# Side-chain swaps in a nanobody against a DUF465 domain-containing protein

Target, a DUF465 domain-containing protein from Sphingomonadales: MSEHGQDLHSLFPQATDRLHDLKLNDAHFRTLADRYHALLGEITPIEDGTAPASDERLEDLKKQRLALLDQIGTLIAAEPA

Starting nanobody, numbered sequentially along the chain: QVQLQESGGGLVQPGGSLRLSCAASGSIDNLLMIGWYRQVPGKERELVATIVGRVYELFADSARGRFTISRGNAKNTVYLQMNNLKPEDTAVYYCWSFEDTPRGIQTWGQGTQVTVSS

Predicted structure:
Amino acid sequence: MSEHGQDLHSLFPQATDRLHDLKLNDAHFRTLADRYHALLGEITPIEDGTAPASDERLEDLKKQRLALLDQIGTLIAAEPA
Amino acid sequence: QVQLQESGGGLVQPGGSLRLSCAASGSIDNLLMIGWYRQVPGKERELVATIVGRVYELFADSARGRFTISRGNAKNTVYLQMNNLKPEDTAVYYCWSFEDTPRGIQTWGQGTQVTVSS
Repeated sequence: MSEHGQDLHSLFPQATDRLHDLKLNDAHFRTLADRYHALLGEITPIEDGTAPASDERLEDLKKQRLALLDQIGTLIAAEPA
Repeated sequence: QVQLQESGGGLVQPGGSLRLSCAASGSIDNLLMIGWYRQVPGKERELVATIVGRVYELFADSARGRFTISRGNAKNTVYLQMNNLKPEDTAVYYCWSFEDTPRGIQTWGQGTQVTVSS
């Protein structure tokens, strides 16, 4: 639908190989990515109006997602040892 | 919905530099992406550089190594520093954002012309 999705591959389109490597070899990345996608799955139905949440709850979820996005971006940019 | 306004375009010689500015009507700290596209007449808009979240920087191959993208201190401005400009960089440059709002709204500025010519 949208030209620009909110999943990790859509947000980091030039990092497909790096994301694959991190998924296979970095447990911390897997934890962050799992949490990111879980938050996206919780936020989307609230924003679409199919799940109830207070404004405060939605804002908190978005802040958590943005923090995870930044941590993931840092891992993507870092050189592997 | 954030509103975006570009400035800083102009005429520059090959090898020169320009710094583009994008002023947002509100804070850019909660945007999923903010950055720059460009358009040559008759072609589609193409990515130049974006910031993903607040830290990760994404560049088109044509820009990598020559351009930098940064946030301003006021948290509502993003800059594109363009160095070693080439005639191929001639285009209208657009600020672009992808908001963390219902349905992921994209927003475009009005554009600023960059012309690289002797």

All structures were predicted, and the effects on binding were estimated by scoring those models rather than measured.

## F98L and P102A

The first mutant, with F to L at position 98 and P to A at position 102, was superior to the starting nanobody by the score. In CDR3, F98 had rested against target H4, G5, Q6 and L11, whereas the smaller leucine reached only H4. A102 kept the proline's packing on target E47, added T44 and formed a backbone hydrogen bond to E47. Binder D100 also ceased to crowd the like-charged E47. Removing proline frees a backbone NH and may have let the loop settle better, although neither swap was tested alone. This mutant became the parent sequence.

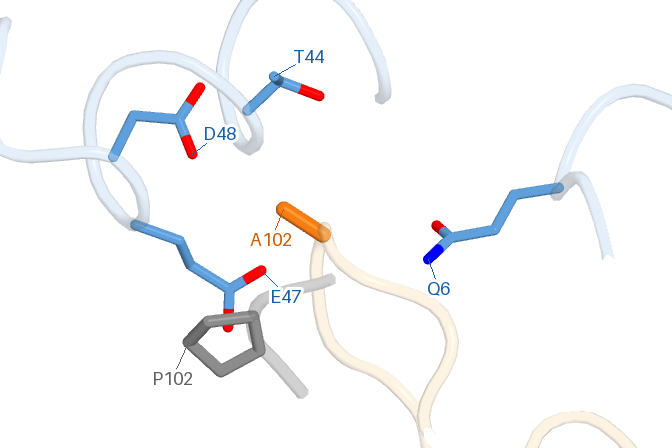
P102A near target T44 and E47, with the old binder laid onto the new pose (old side chain gray, new orange, target residues blue). In every panel, a dashed line is a polar contact in that particular model; the discussion ignores those that don't recur across predictions.

## R54T and L58S

Swapping R to T at position 54 and L to S at position 58, both in CDR2, left the score about level. T54 replaced arginine's salt bridge to target D70 with a hydrogen bond and kept the backbone bond to that residue. S58 touched target Q14 but no longer P13. Binder F59 and R64 lost their hydrogen bonds to Q14, while binder L47 gained packing there. The salt bridge thus appeared dispensable, and the parent sequence was retained.

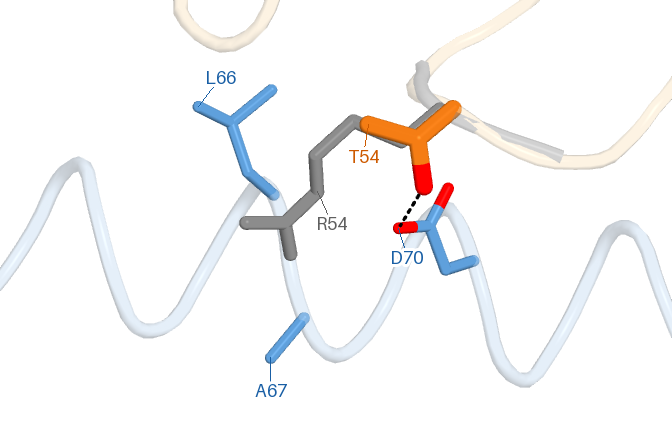
R54T beside target L66, A67 and D70.

## N30G and R54G

The mutant with N to G at position 30 and R to G at position 54 was far inferior by the score and could not be placed reliably on the target. In the parent sequence, N30 of CDR1 only grazed target L66, while R54 engaged D70 through both side chain and backbone. Since threonine had been tolerated at 54, added loop flexibility was a likelier cause than lost charge. Both glycines were discarded.

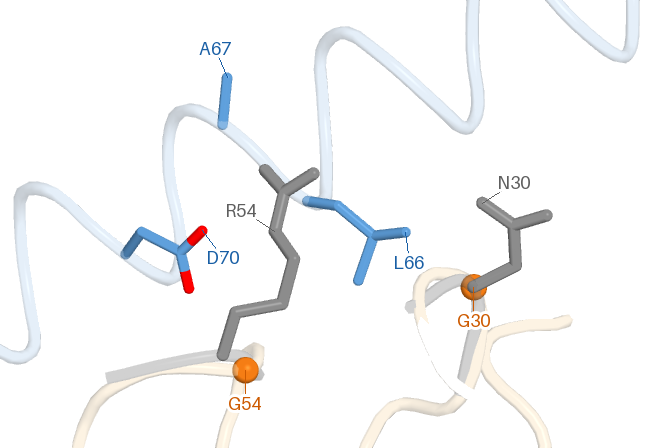
R54G and N30G laid onto the earlier pose, near target L66, A67 and D70.

## G53E and L58I

Combining G to E at position 53 with L to I at position 58 also gave a far inferior score, with no dependable model of the complex. Binder G53 had lain at the edge of contact with target L69 and D70, so a glutamate there could have added both bulk and charge repulsion. The differently branched isoleucine might also have disturbed packing on target P13 and Q14. Neither swap was kept.

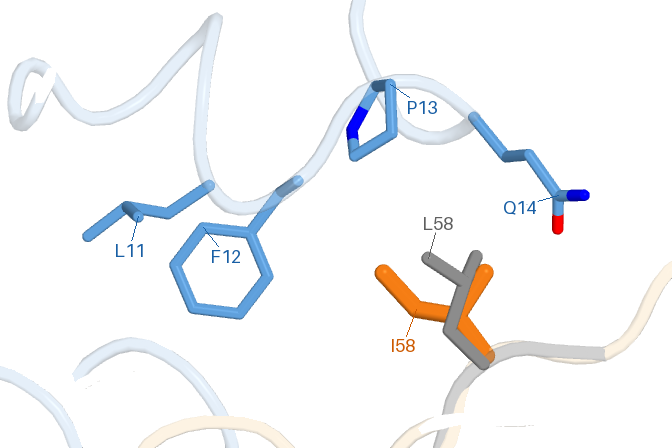
L58I laid onto the earlier pose, beside target L11, F12, P13 and Q14.

## L31R and G53R

With L to R at position 31 and G to R at position 53, the mutant scored as inferior to the parent sequence. L31 had brushed target L66, and R31 found no stable partner. R53 packed on target L66, L69 and D70 and formed a salt bridge with D70, but its neighbors lost their hold. Binder V52 left L69, V55 left D70, and R54 lost its backbone bond to D70. A large side chain at 53 seemed to displace CDR2 even when its charge was complementary, and the mutant was dropped.

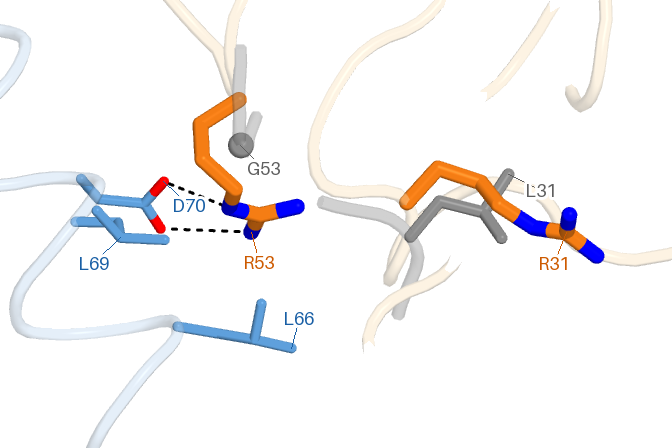
G53R and L31R with target L66, L69 and D70.

## D100E and Q106R

Two CDR3 swaps, D to E at position 100 and Q to R at position 106, were together inferior by the score. E100 preserved the backbone bond to target K62 and the salt bridge to R65, and extended its packing to R65 and L66. However, R106 lost the glutamine's contact with target H4, as did binder W96 and L98. That release may have outweighed the added packing, though a cost from the longer acid could not be excluded. The parent sequence stood.

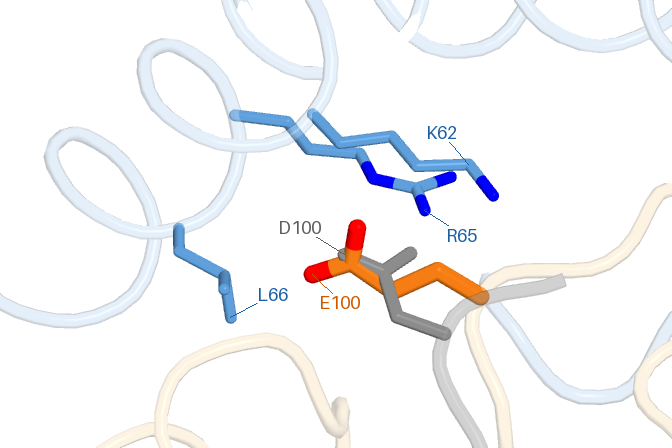
D100E among target K62, R65 and L66.

## V55A and L98P

A far inferior score followed the swaps of V to A at position 55 and L to P at position 98. V55 had packed on target D70, whereas alanine only skimmed D70 and T74, and P98 lost the contact with target H4. The nanobody shifted, giving up packing on target P13 and the hydrogen bonds from binder F59 and R64 to Q14. Proline may have distorted the base of CDR3 while alanine loosened CDR2. Both were rejected.

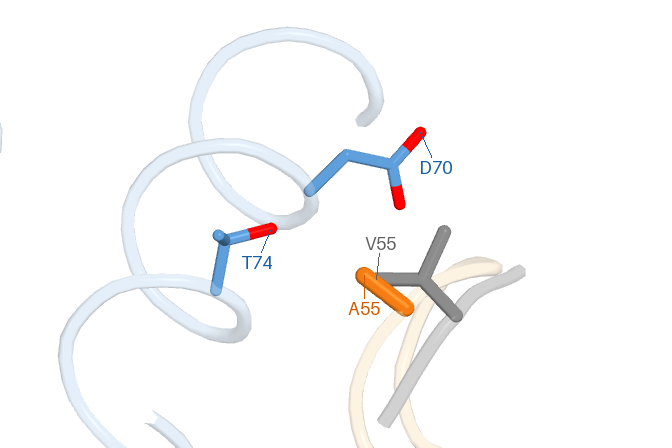
V55A opposite target D70 and T74.

## V52M and Y56R

Changing V to M at position 52 and Y to R at position 56 produced a far inferior mutant by the score, and its placement was uncertain. In the parent sequence these CDR2 residues covered a hydrophobic patch, V52 meeting target L11, F12 and L69, and Y56 meeting F12, G73, I76 and A77. Arginine would have brought charge onto this surface, and methionine may have been too long for the valine's space. Neither was carried forward.

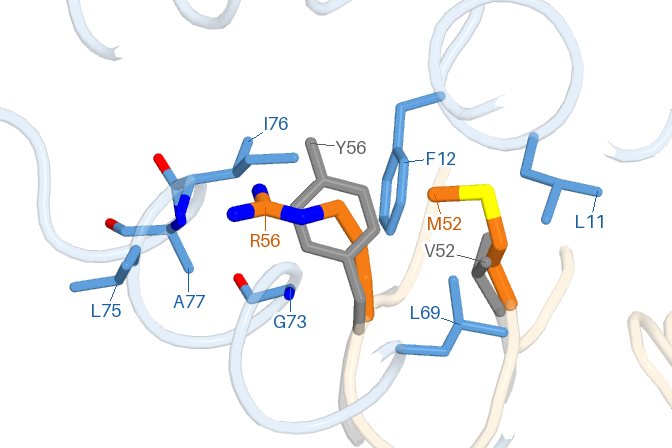
Y56R and V52M laid onto the earlier pose, near target L11, F12, L69, G73, I76 and A77.

## M33K

The single swap of M to K at position 33, in CDR1, proved superior by the score. Lysine kept methionine's packing on target L11 and added a hydrogen bond to the L11 backbone. Its aliphatic stem can stand in for methionine while its amine reaches a carbonyl, which probably explained the gain. The benefit came despite binder L32 leaving target R65, and W96 and L98 leaving H4. This mutant became the parent sequence.

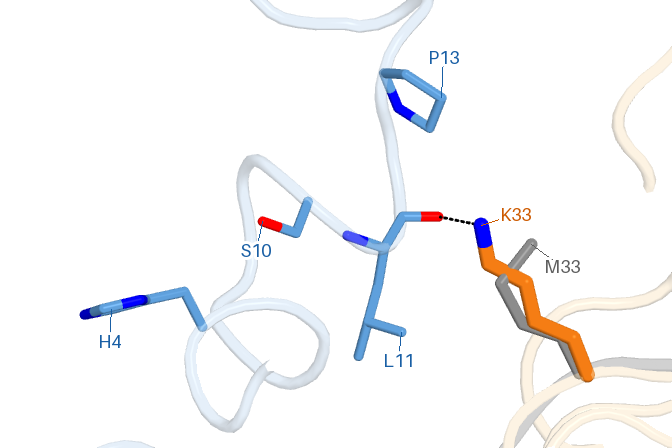
M33K beside target S10, L11 and P13.

## L32A and R54E

The score was essentially unchanged by L to A at position 32 with R to E at position 54. A32 gave up leucine's packing on target Q6 and L11. E54 placed like charge beside target D70, yet kept the backbone bond to it and packed on L66. Binder K33 gained a hydrogen bond to the target S10 backbone, and D100 traded packing and a backbone bond at target K62 for contacts with Y36, while A102 lost its bond to E47. The new contacts may have offset the losses. The parent sequence was kept.

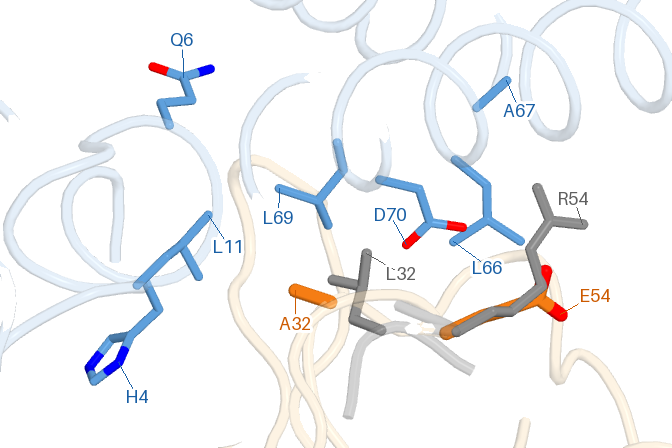
R54E and L32A with target Q6, L11, L66, L69 and D70.

## D100W and I105M

The mutant carrying D to W at position 100 and I to M at position 105 was inferior by the score. Tryptophan packed on target R65, L66 and L69 but forfeited the salt bridge to R65 and the backbone bond to K62. Binder K33 also lost its bond to the L11 backbone. Position 105 made no lasting contact either way, suggesting that bulk at 100 was a poor substitute for the aspartate. The swaps were not adopted.

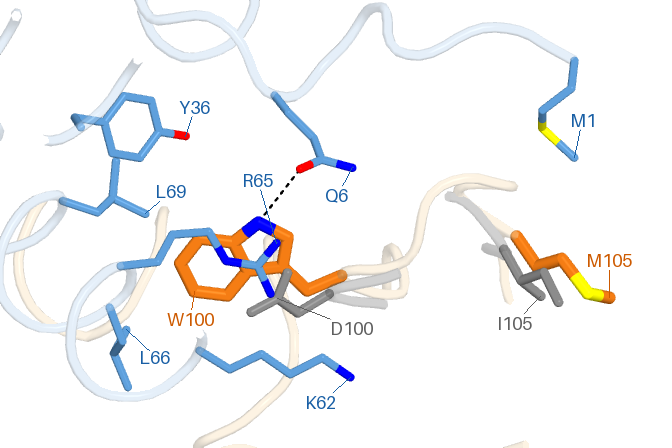
D100W and I105M, with target K62, R65, L66 and L69 among the residues drawn.

## R103S and G104S

Swapping R to S at position 103 and G to S at position 104 made no appreciable difference to the score. Position 103 had no persistent target contact before or after. S104 gained packing on target H4 and a hydrogen bond to Q6, but these contacts with the possibly mobile N-terminal loop brought no net benefit. The parent sequence was unchanged.

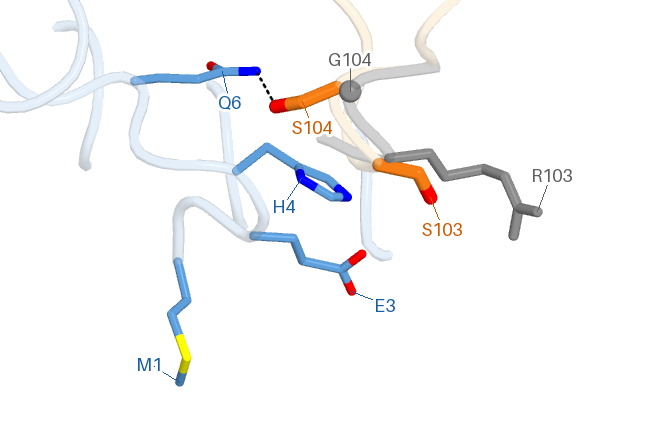
G104S and R103S near target E3, H4 and Q6.

## L32V

On its own, L to V at position 32 was inferior by the score. Valine held on to target L11 but no longer reached Q6, and new packing by binder D100 on L66 and A102 on T44 did not compensate. Size alone was an incomplete explanation, since alanine had been tolerated alongside E54. Valine's branching close to the backbone may also have mattered. Leucine was retained.

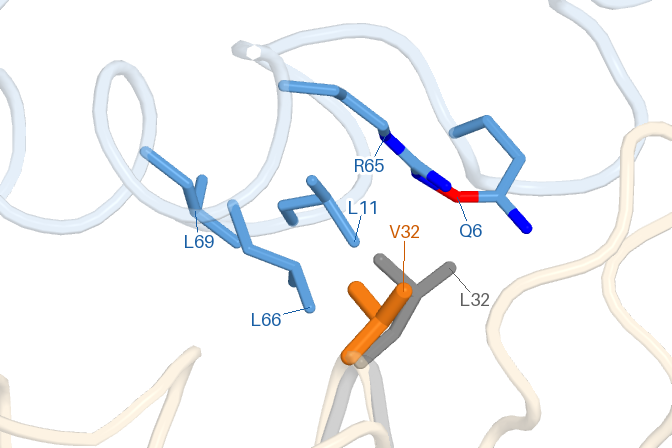
L32V with target Q6, L11, R65, L66 and L69.

## L32F and L58E

Pairing L to F at position 32 with L to E at position 58 gave a superior score. F32 kept target Q6 and L11 and also reached R65, while E58 preserved the packing on P13 and Q14. Binder D29 and R54 both gained contact with target L66. In exchange, CDR3 lost backbone bonds to target K62, Q6 and E47, and D100 again approached E47. The aromatic ring plausibly filled the space between L11 and R65 better, although E58 may have contributed. This mutant became the parent sequence.

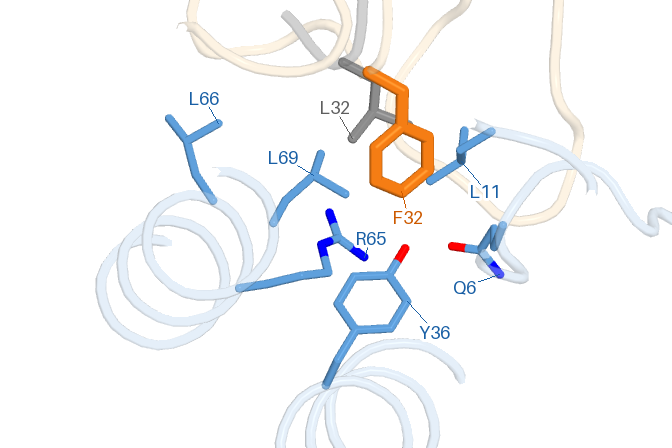
L32F among target Q6, L11, Y36, R65 and L69.

## F32R

By the score, F to R at position 32 was inferior. Arginine formed a salt bridge with target D7 and packed on L11, R65 and L69, but lost Q6 and set its positive charge next to R65. Binder D100 lost its salt bridge to target K62 and its backbone bond to R65. Repulsion and disruption of this charged cluster probably outweighed the new ion pair, and phenylalanine stayed.

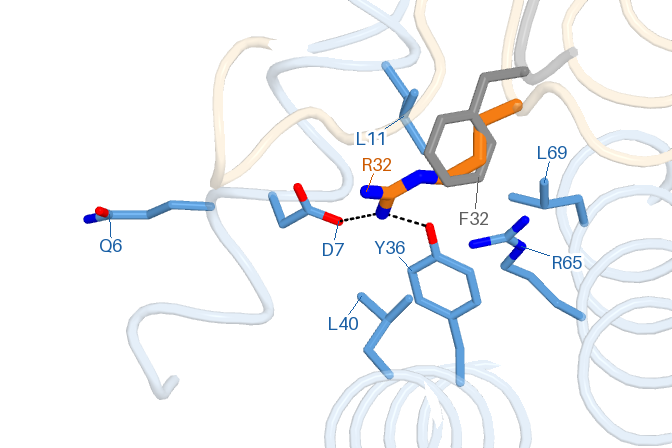
F32R near target D7, L11, R65 and L69.

## G53S and A102P

The swaps of G to S at position 53 and A to P at position 102 yielded an inferior score. S53 hydrogen-bonded to target D70 and the L66 backbone, where glycine had made only glancing contact. P102 packed on target E47, whereas A102 had by then only skimmed E3 and Q6. Binder D29 and R54 lost L66, though F32 gained L66 and L69. These largely favorable contacts did not explain the result, and both swaps were left out.

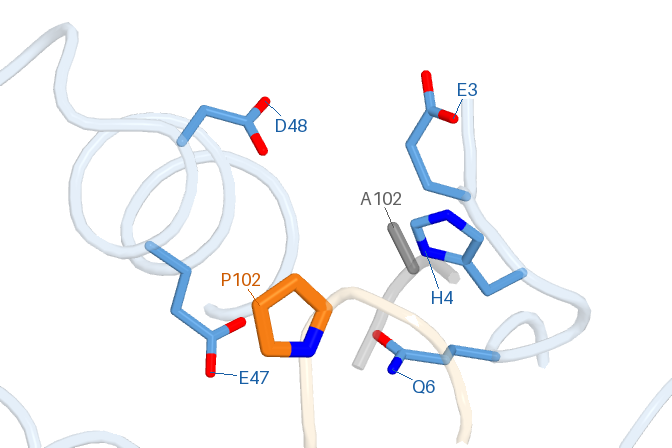
A102P near target E3, Q6 and E47.

## The final design

The best design carried L98, A102, K33, F32 and E58. It was far superior to the starting nanobody by the score, and its interface was predicted with confidence.

Final nanobody: QVQLQESGGGLVQPGGSLRLSCAASGSIDNLFKIGWYRQVPGKERELVATIVGRVYEEFADSARGRFTISRGNAKNTVYLQMNNLKPEDTAVYYCWSLEDTARGIQTWGQGTQVTVSS

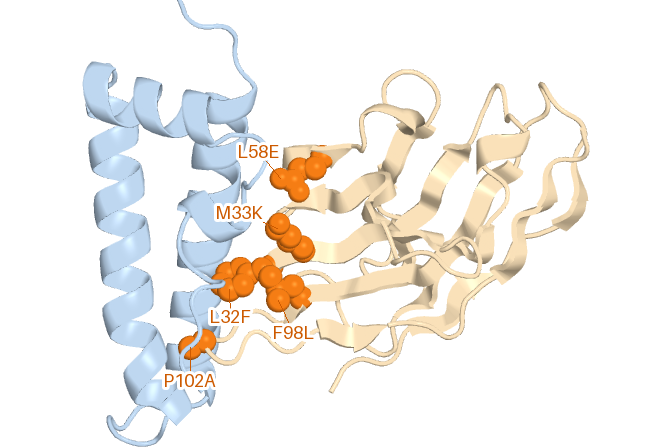
The final complex, with the target pale blue, the binder pale orange and side chains differing from the start as orange spheres.

## What the predictions favored

The predictions favored a binder that covered the target's hydrophobic surface and paired with the charges around it. Binder V52 and Y56 supplied a compact nonpolar group and an aromatic ring against target F12, L69 and I76, with V55 packing on D70. Position 32 did best with an uncharged aromatic spanning target Q6, L11 and R65, and position 33 with a lysine that both packed on L11 and bonded to its backbone. Aspartate at 100 suited target K62 and R65.

Position 54 accepted arginine, threonine or glutamate, each keeping the backbone bond to target D70. Position 58, beside target P13 and Q14, accepted polar side chains, and contacts with target H4 appeared expendable.

The predictions argued against valine or arginine at 32. From paired swaps, and so less firmly, they also disfavored any side chain at 53, glycine at 30 or 54, proline at 98 or 102, replacing D100, and altering V52, V55 or Y56. Added contacts often failed to raise predicted binding, particularly when neighboring residues lost theirs.